Researcher: The target is a DUF2622 domain-containing protein from Enterobacteriaceae: MTQFIARVEMYGANSEDYENLHECLQSVGYTRTITSDDGRRLKLPDATYFLNSSSIDQPETVATQVQQIAQSIRNSAVFVCRFDSWYGYLHDA

The starting binder is a nanobody: QLQLVESGGGLVQAGGSMRLSCAASRNIVAYEMGWHRQAPGKQRELVAKIFFFRIDYADSVKGRFTISRDNTKNTVYLQMNSLKVEDTAVYYCAAWRFLDGRDYWGQGTQVTVSS

This is the structural model for those sequences.
Amino acid sequence: MTQFIARVEMYGANSEDYENLHECLQSVGYTRTITSDDGRRLKLPDATYFLNSSSIDQPETVATQVQQIAQSIRNSAVFVCRFDSWYGYLHDA
Amino acid sequence: QLQLVESGGGLVQAGGSMRLSCAASRNIVAYEMGWHRQAPGKQRELVAKIFFFRIDYADSVKGRFTISRDNTKNTVYLQMNSLKVEDTAVYYCAAWRFLDGRDYWGQGTQVTVSS
């Protein structure tokens, strides 16, 4: 399993556009939460998405998928990292 | 393998309506789905395509045709209104996804518009 974080900024977007983005990305397996080592579900910052994949292992592939989905809504910027470890100050989901 | 099967074609009089369906063999939520057509002696041309919130139509069908999808049924539709003889063609369902790097095509369904 390979883990990715994607951050999306949609230019000129309103709250409905971001709600649509979330629903689209959720439909293909992205979540707005991440689970800590002790099992807590934590809420990621705005427009930040987590993917745990058994088939995708390259950040380019995730970035392309996320960008294509976001661009169907608004002109967008997309940043993706593949990661092994993380740390954050996040609230319970 | 993604398989696509079109249905709903047939004979219709000019000014009439017809709805085409394209059944997919698996989940299509992540695919760009579309309809193309090929009239006798002409090249295959895009009619309509849909990917999440992006919908595109050929100029010749805007306002008359509507593409839609039902992801729970893995089905794409083409509602064709105000049909013209010029719309006579074989209509093909198509799918594309970046991850697969290839197009998938159905066998086609004949639409014949009589005057």

How does it sit on the target?

Modeller: Every structure and outcome here is a computed prediction, with no assay behind it. Numbering is sequential along each chain, not by an antibody scheme. The binder lies against target helices. In its CDR2 loop, F51 meets target Q68 and I69, F52 meets C24 and I69, F53 meets N20, C24, S72 and I73, and R54 meets S72. In CDR3, F98 rests on target T64 and L99 on T61.

Researcher: Could you check whether F53->Y, beside target N20, C24, S72 and I73, gives the target a stronger partner?

Modeller: Yes, a stronger predicted partner, which becomes the reference, the design that further changes build on. Tyrosine keeps those contacts and adds a hydrogen bond to target N20, the likely source of the gain.

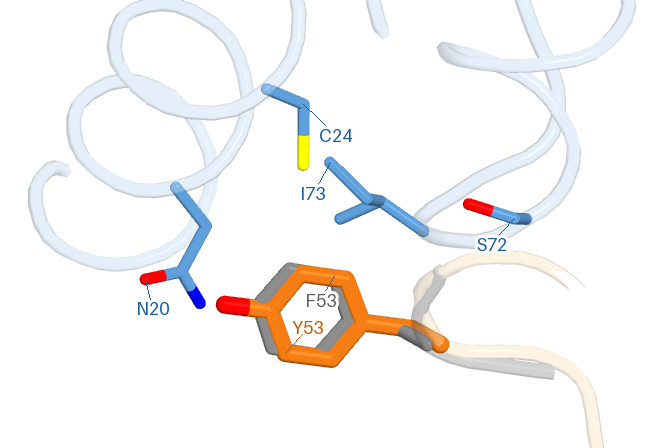
F53->Y, with the old side chain gray, the new one orange, and target N20, C24, S72 and I73 blue. These views use one predicted model apiece and draw its polar contacts as dashes; the description keeps to bonds found in a majority of the models.

Researcher: Binder F51 touches target Q68 and I69, Y53 bonds to N20, and F98 now touches T61 and T64. Does F51->R/Y53->M/F98->L bind better?

Modeller: No, predicted binding is far worse, with no reliable placement. Losing three aromatic rings probably costs packing, though no single change can be blamed.

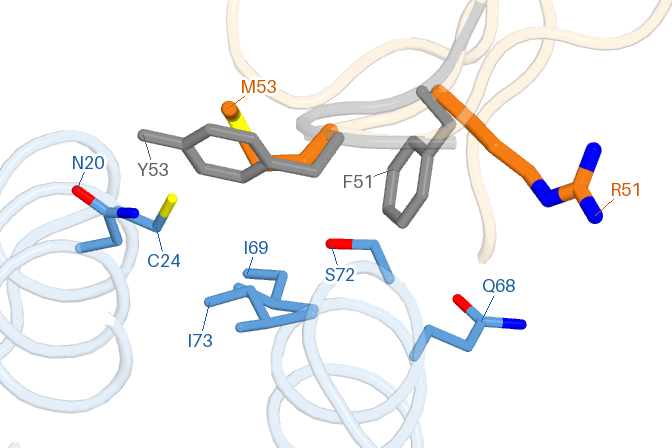
Y53->M and F51->R overlaid on the reference pose, near target N20, C24, Q68 and I69.

Researcher: Binder F52 contacts target C24 and I69, R54 contacts S72, and L99 grazes I56, T61 and Q65. Is binding diminished in F52->R/R54->H/L99->A?

Modeller: Yes, greatly diminished in the prediction, and the pose is uncertain. One possible cause is a charged arginine facing nonpolar side chains.

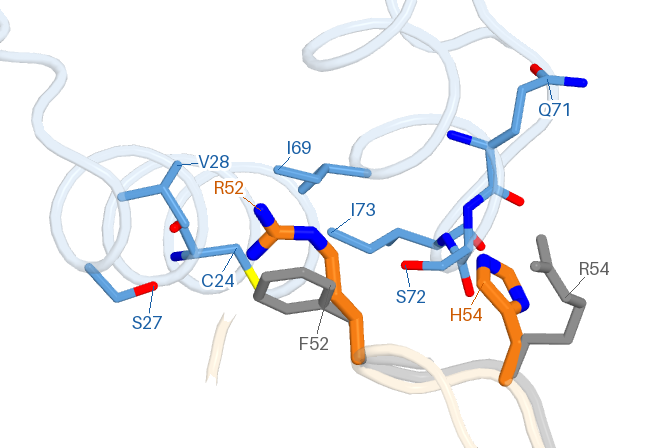
F52->R and R54->H overlaid on the reference pose, near target C24, I69 and S72.

Researcher: Should F98->I, replacing the ring against target T61 and T64, bind worse than the reference?

Modeller: No, predicted binding is about the same, so F98 stays. Isoleucine still touches target T64, suggesting that a branched hydrophobic group can substitute for the ring.

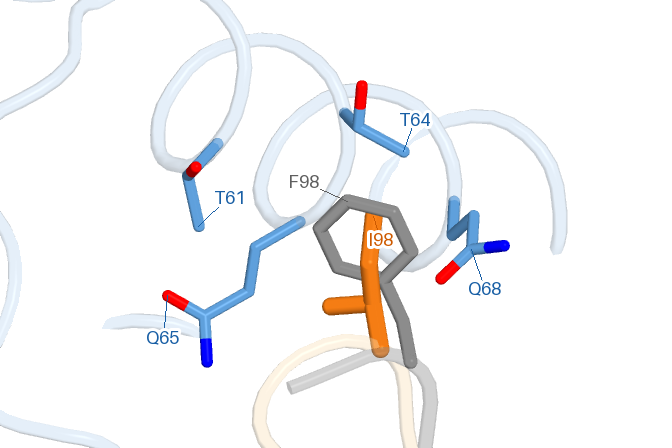
F98->I with target T61, T64, Q65 and Q68.

Researcher: F98->I/L99->V/D100->T also alters the binder's lightly touching L99, and D100, which lacks a steady contact. Should we expect improvement?

Modeller: No, expect a steep decline and no dependable pose. Since F98->I alone is tolerated, the other changes or the combination probably do the damage.

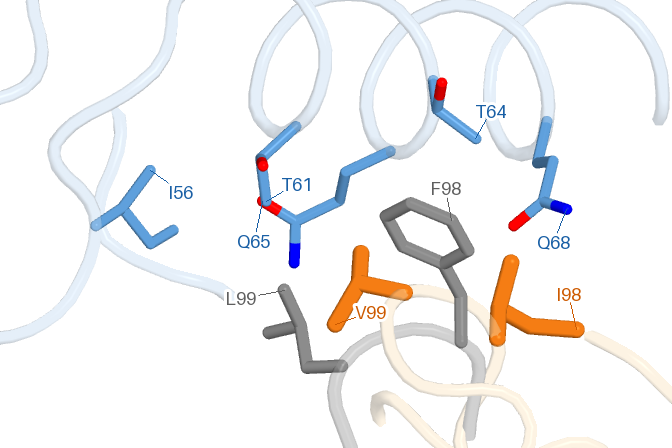
F98->I and L99->V overlaid on the reference pose, near target I56, T61, T64 and Q65.

Researcher: Does Y53->G, removing the side chain bonded to target N20, make a stronger partner?

Modeller: No, a far weaker one is predicted, without a clear docking position. Glycine offers neither ring nor hydroxyl, and may also loosen the loop.

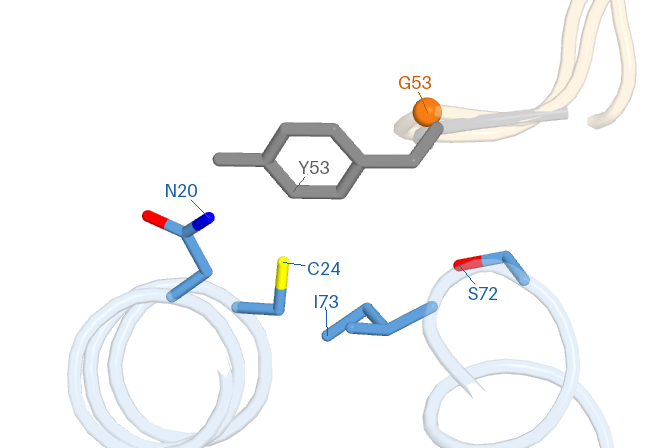
Y53->G overlaid on the reference pose, near target N20, C24, S72 and I73.

Researcher: Does Y53->H, putting a different ring beside target N20 and C24, improve binding?

Modeller: No, computed binding is much worse, and the placement is unreliable. Histidine can form hydrogen bonds, but is probably too short and polar to replace tyrosine here.

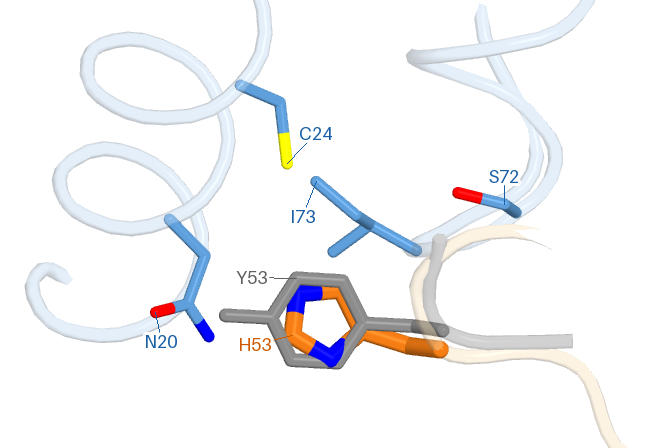
Y53->H with target N20, C24, S72 and I73.

Researcher: Is binding diminished by F98->A, at the contact with target T61 and T64?

Modeller: Yes, predicted binding falls sharply, leaving no trustworthy pose. Given that isoleucine is tolerated, alanine's methyl group seems to supply too little hydrophobic bulk.

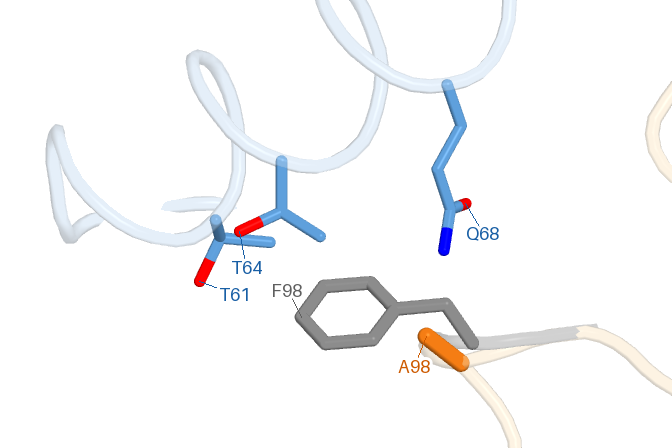
F98->A overlaid on the reference pose, near target T61, T64 and Q68.

Researcher: Should Y53->N, with an amide replacing the tyrosine bonded to target N20, bind worse?

Modeller: Yes, it is predicted to be far worse than the reference, with its position unresolved. A small polar group apparently cannot replace a large ring against target C24 and I73.

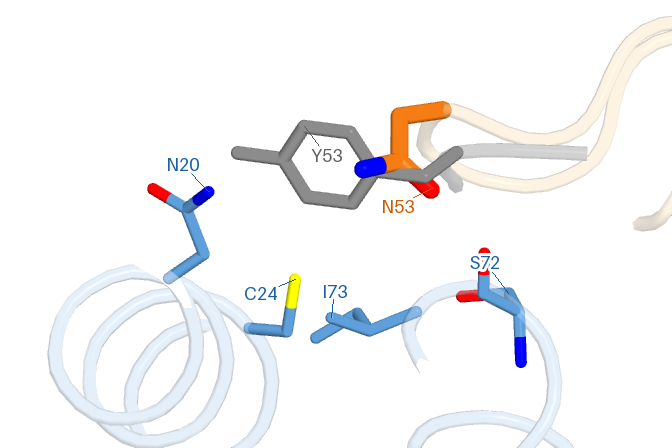
Y53->N overlaid on the reference pose, near target N20, C24, S72 and I73.

Researcher: Binder F52 lies against target C24 and I69. If we introduce F52->Y, should we expect improvement?

Modeller: No, expect a large decline, with no convincing pose. The added hydroxyl may crowd this nonpolar spot or be buried without a partner, whereas at binder position 53 it can reach target N20.

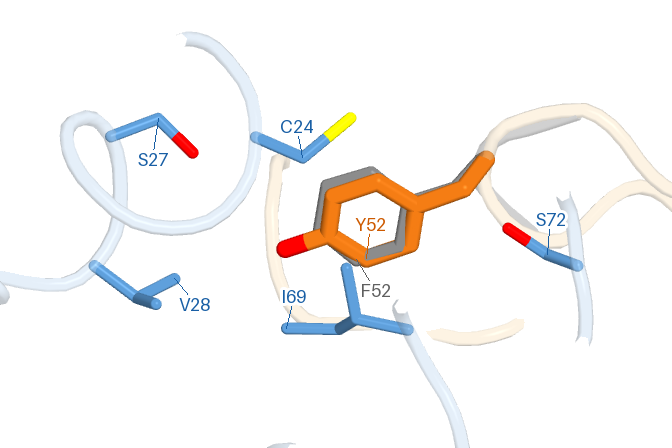
F52->Y with target C24, S27, V28, I69 and S72.

Researcher: Binder R97 has no steady target contact. Does R97->W give a stronger partner?

Modeller: Yes, a stronger one is predicted, and this mutant becomes the reference, keeping Y53. Tryptophan makes no steady contact either, so the contacts do not explain the gain.

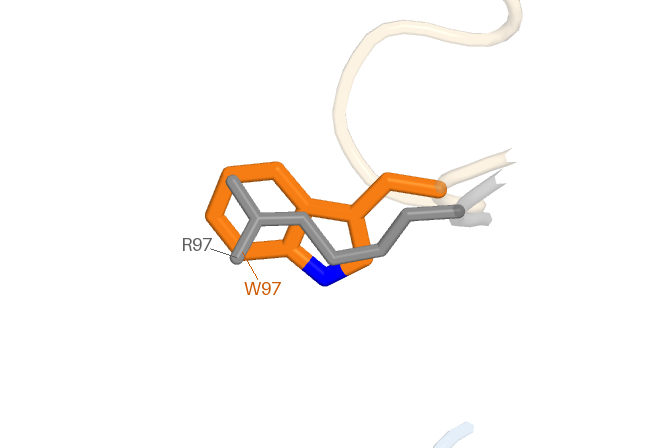
R97->W, with no target residue close enough to draw.

Researcher: Binder V29, in CDR1, brushes target S27 and V28, R54 touches S72, and F98 now meets T61 and Q65. Does V29->S/R54->S/F98->Q bind better?

Modeller: No, modelled binding is far worse, and no pose is reliable. Lost hydrophobic surface and lost charge could both contribute, but their effects cannot be separated here.

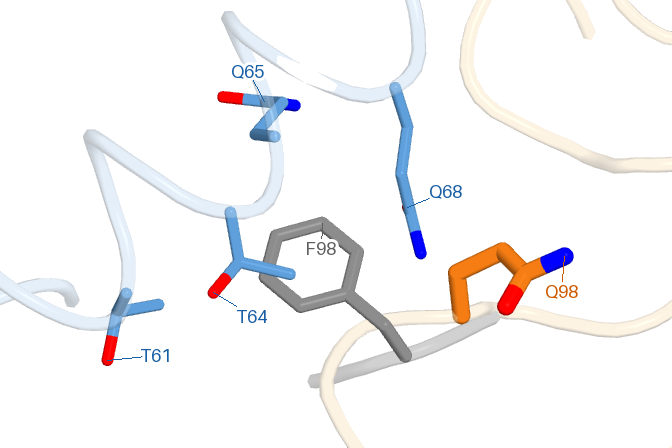
F98->Q with target T61, T64, Q65 and Q68.

Researcher: Is binding diminished by R54->L alone, at the contact with target S72?

Modeller: Yes, severely in the prediction, which cannot place the binder with confidence. The position may need a long side chain with a positive, hydrogen-bonding tip, which leucine lacks.

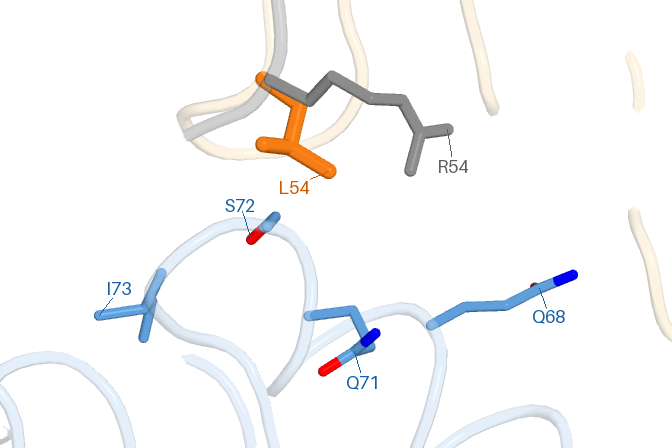
R54->L overlaid on the reference pose, near target Q68, Q71, S72 and I73.

Researcher: With W97 in the binder and F98 against target T61 and Q65, should F98->I bind worse?

Modeller: No, it is again predicted to roughly match the reference, which stays unchanged. Isoleucine touches target T64 and Q68 instead, perhaps trading one patch of packing for another.

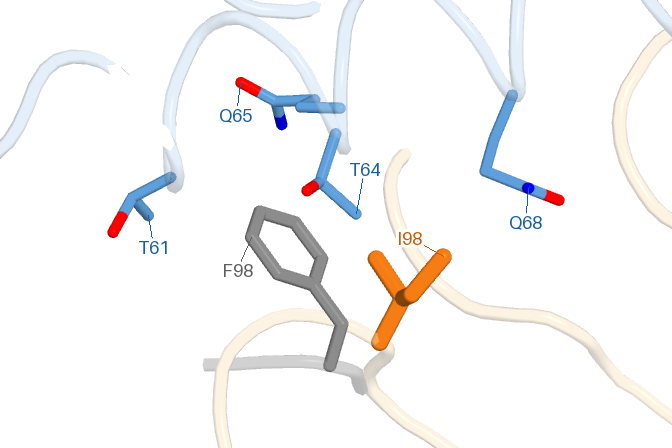
F98->I with target T61, T64, Q65 and Q68.

Researcher: Should we expect improvement from F98->Y, at that same contact with target T61 and Q65?

Modeller: No, expect a decline. Tyrosine keeps both contacts and hydrogen-bonds to target Q65, while binder V29 settles against target S27. These gains do not explain the loss, though the new bond may not repay the cost of stripping water from the hydroxyl.

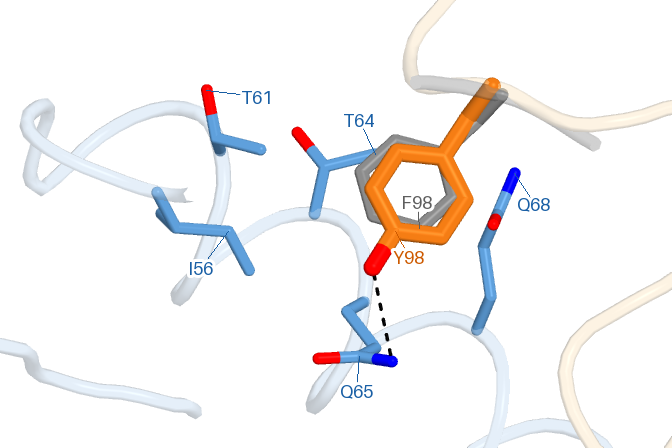
F98->Y with target I56, T61, T64, Q65 and Q68.

Researcher: Binder F52 meets target C24 and I69, F98 meets T61 and Q65, and L99 skims I56 and T61. Is F52->L/F98->M/L99->Q a stronger partner?

Modeller: No, a much weaker one is predicted, with no settled arrangement. Leucine may underfill the space left by F52, but this mutant does not isolate that change.

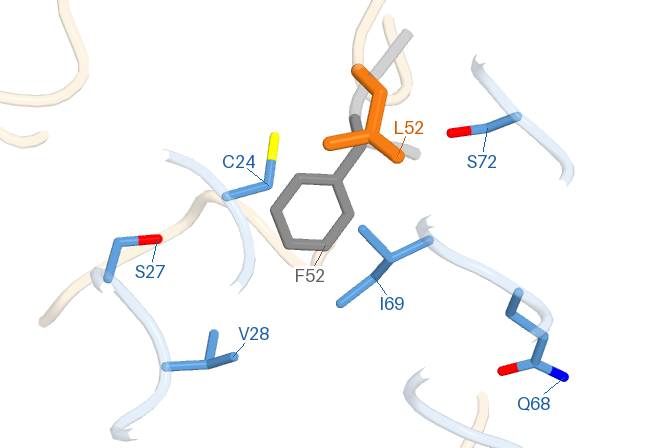
F52->L with target C24, S27, V28 and I69.

Researcher: Does R54->K, next to target S72, make the binder better?

Modeller: No, predicted binding stays about the same, and R54 is kept. Lysine preserves the contact with target S72. Set beside leucine's result, this suggests that length and positive charge matter.

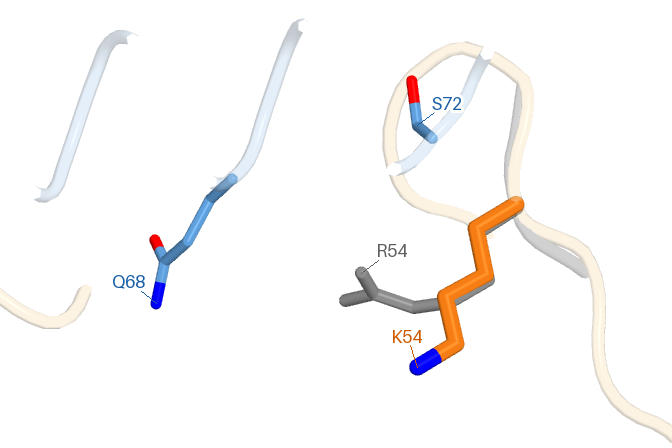
R54->K with target Q68 and S72.

Researcher: Binder W96 just reaches target Q68, F98 rests on T61 and Q65, and D103 has no lasting contact. Is binding diminished in W96->Y/F98->I/D103->E?

Modeller: No, predicted binding is enhanced, making this the reference. Binder I98 sits against target Q68, while Y96 and E103 make no steady contact. Binder R54 gains a hydrogen bond to target Q68, and L99 gains packing against Q65. The loops may seat better together, but no one change can take the credit.

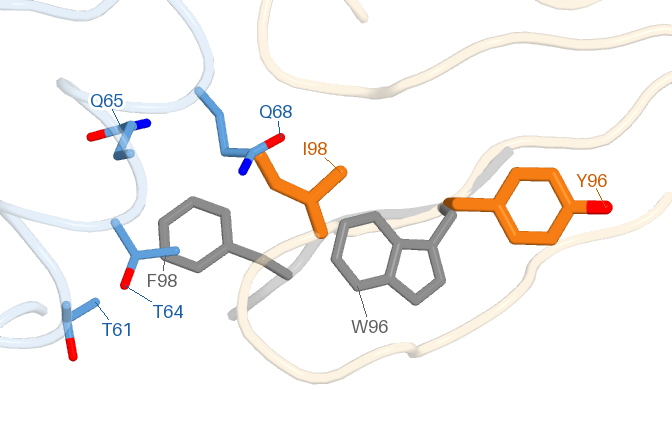
F98->I and W96->Y with target T61, T64, Q65 and Q68.

Researcher: Which design ranks best overall?

Modeller: The one carrying F53->Y/W96->Y/R97->W/F98->I/D103->E: QLQLVESGGGLVQAGGSMRLSCAASRNIVAYEMGWHRQAPGKQRELVAKIFFYRIDYADSVKGRFTISRDNTKNTVYLQMNSLKVEDTAVYYCAAYWILDGREYWGQGTQVTVSS

It is predicted to bind far better than the start, with moderate confidence in its interface.

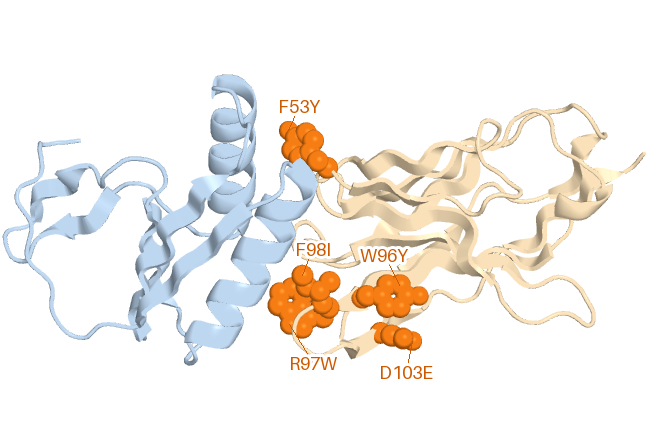
The final complex, with the target pale blue, the binder pale orange, and side chains that differ from the start as orange spheres.

Researcher: What does this target want from a binder?

Modeller: The predictions favor an aromatic CDR2: F51 on target Q68 and I69, F52 on C24 and I69, and Y53 against C24, S72 and I73 while hydrogen-bonding to N20. Binder position 54 suits arginine or lysine. In CDR3, they favor phenylalanine or isoleucine at 98, with L99 retained against target T61, T64 and Q65. W97 helps for unclear reasons, and Y96 and E103 are supported only together with I98.

They disfavor small or short polar residues at binder position 53, leucine at 54, alanine at 98, and an added hydroxyl at 52 or 98, even where it gains a hydrogen bond.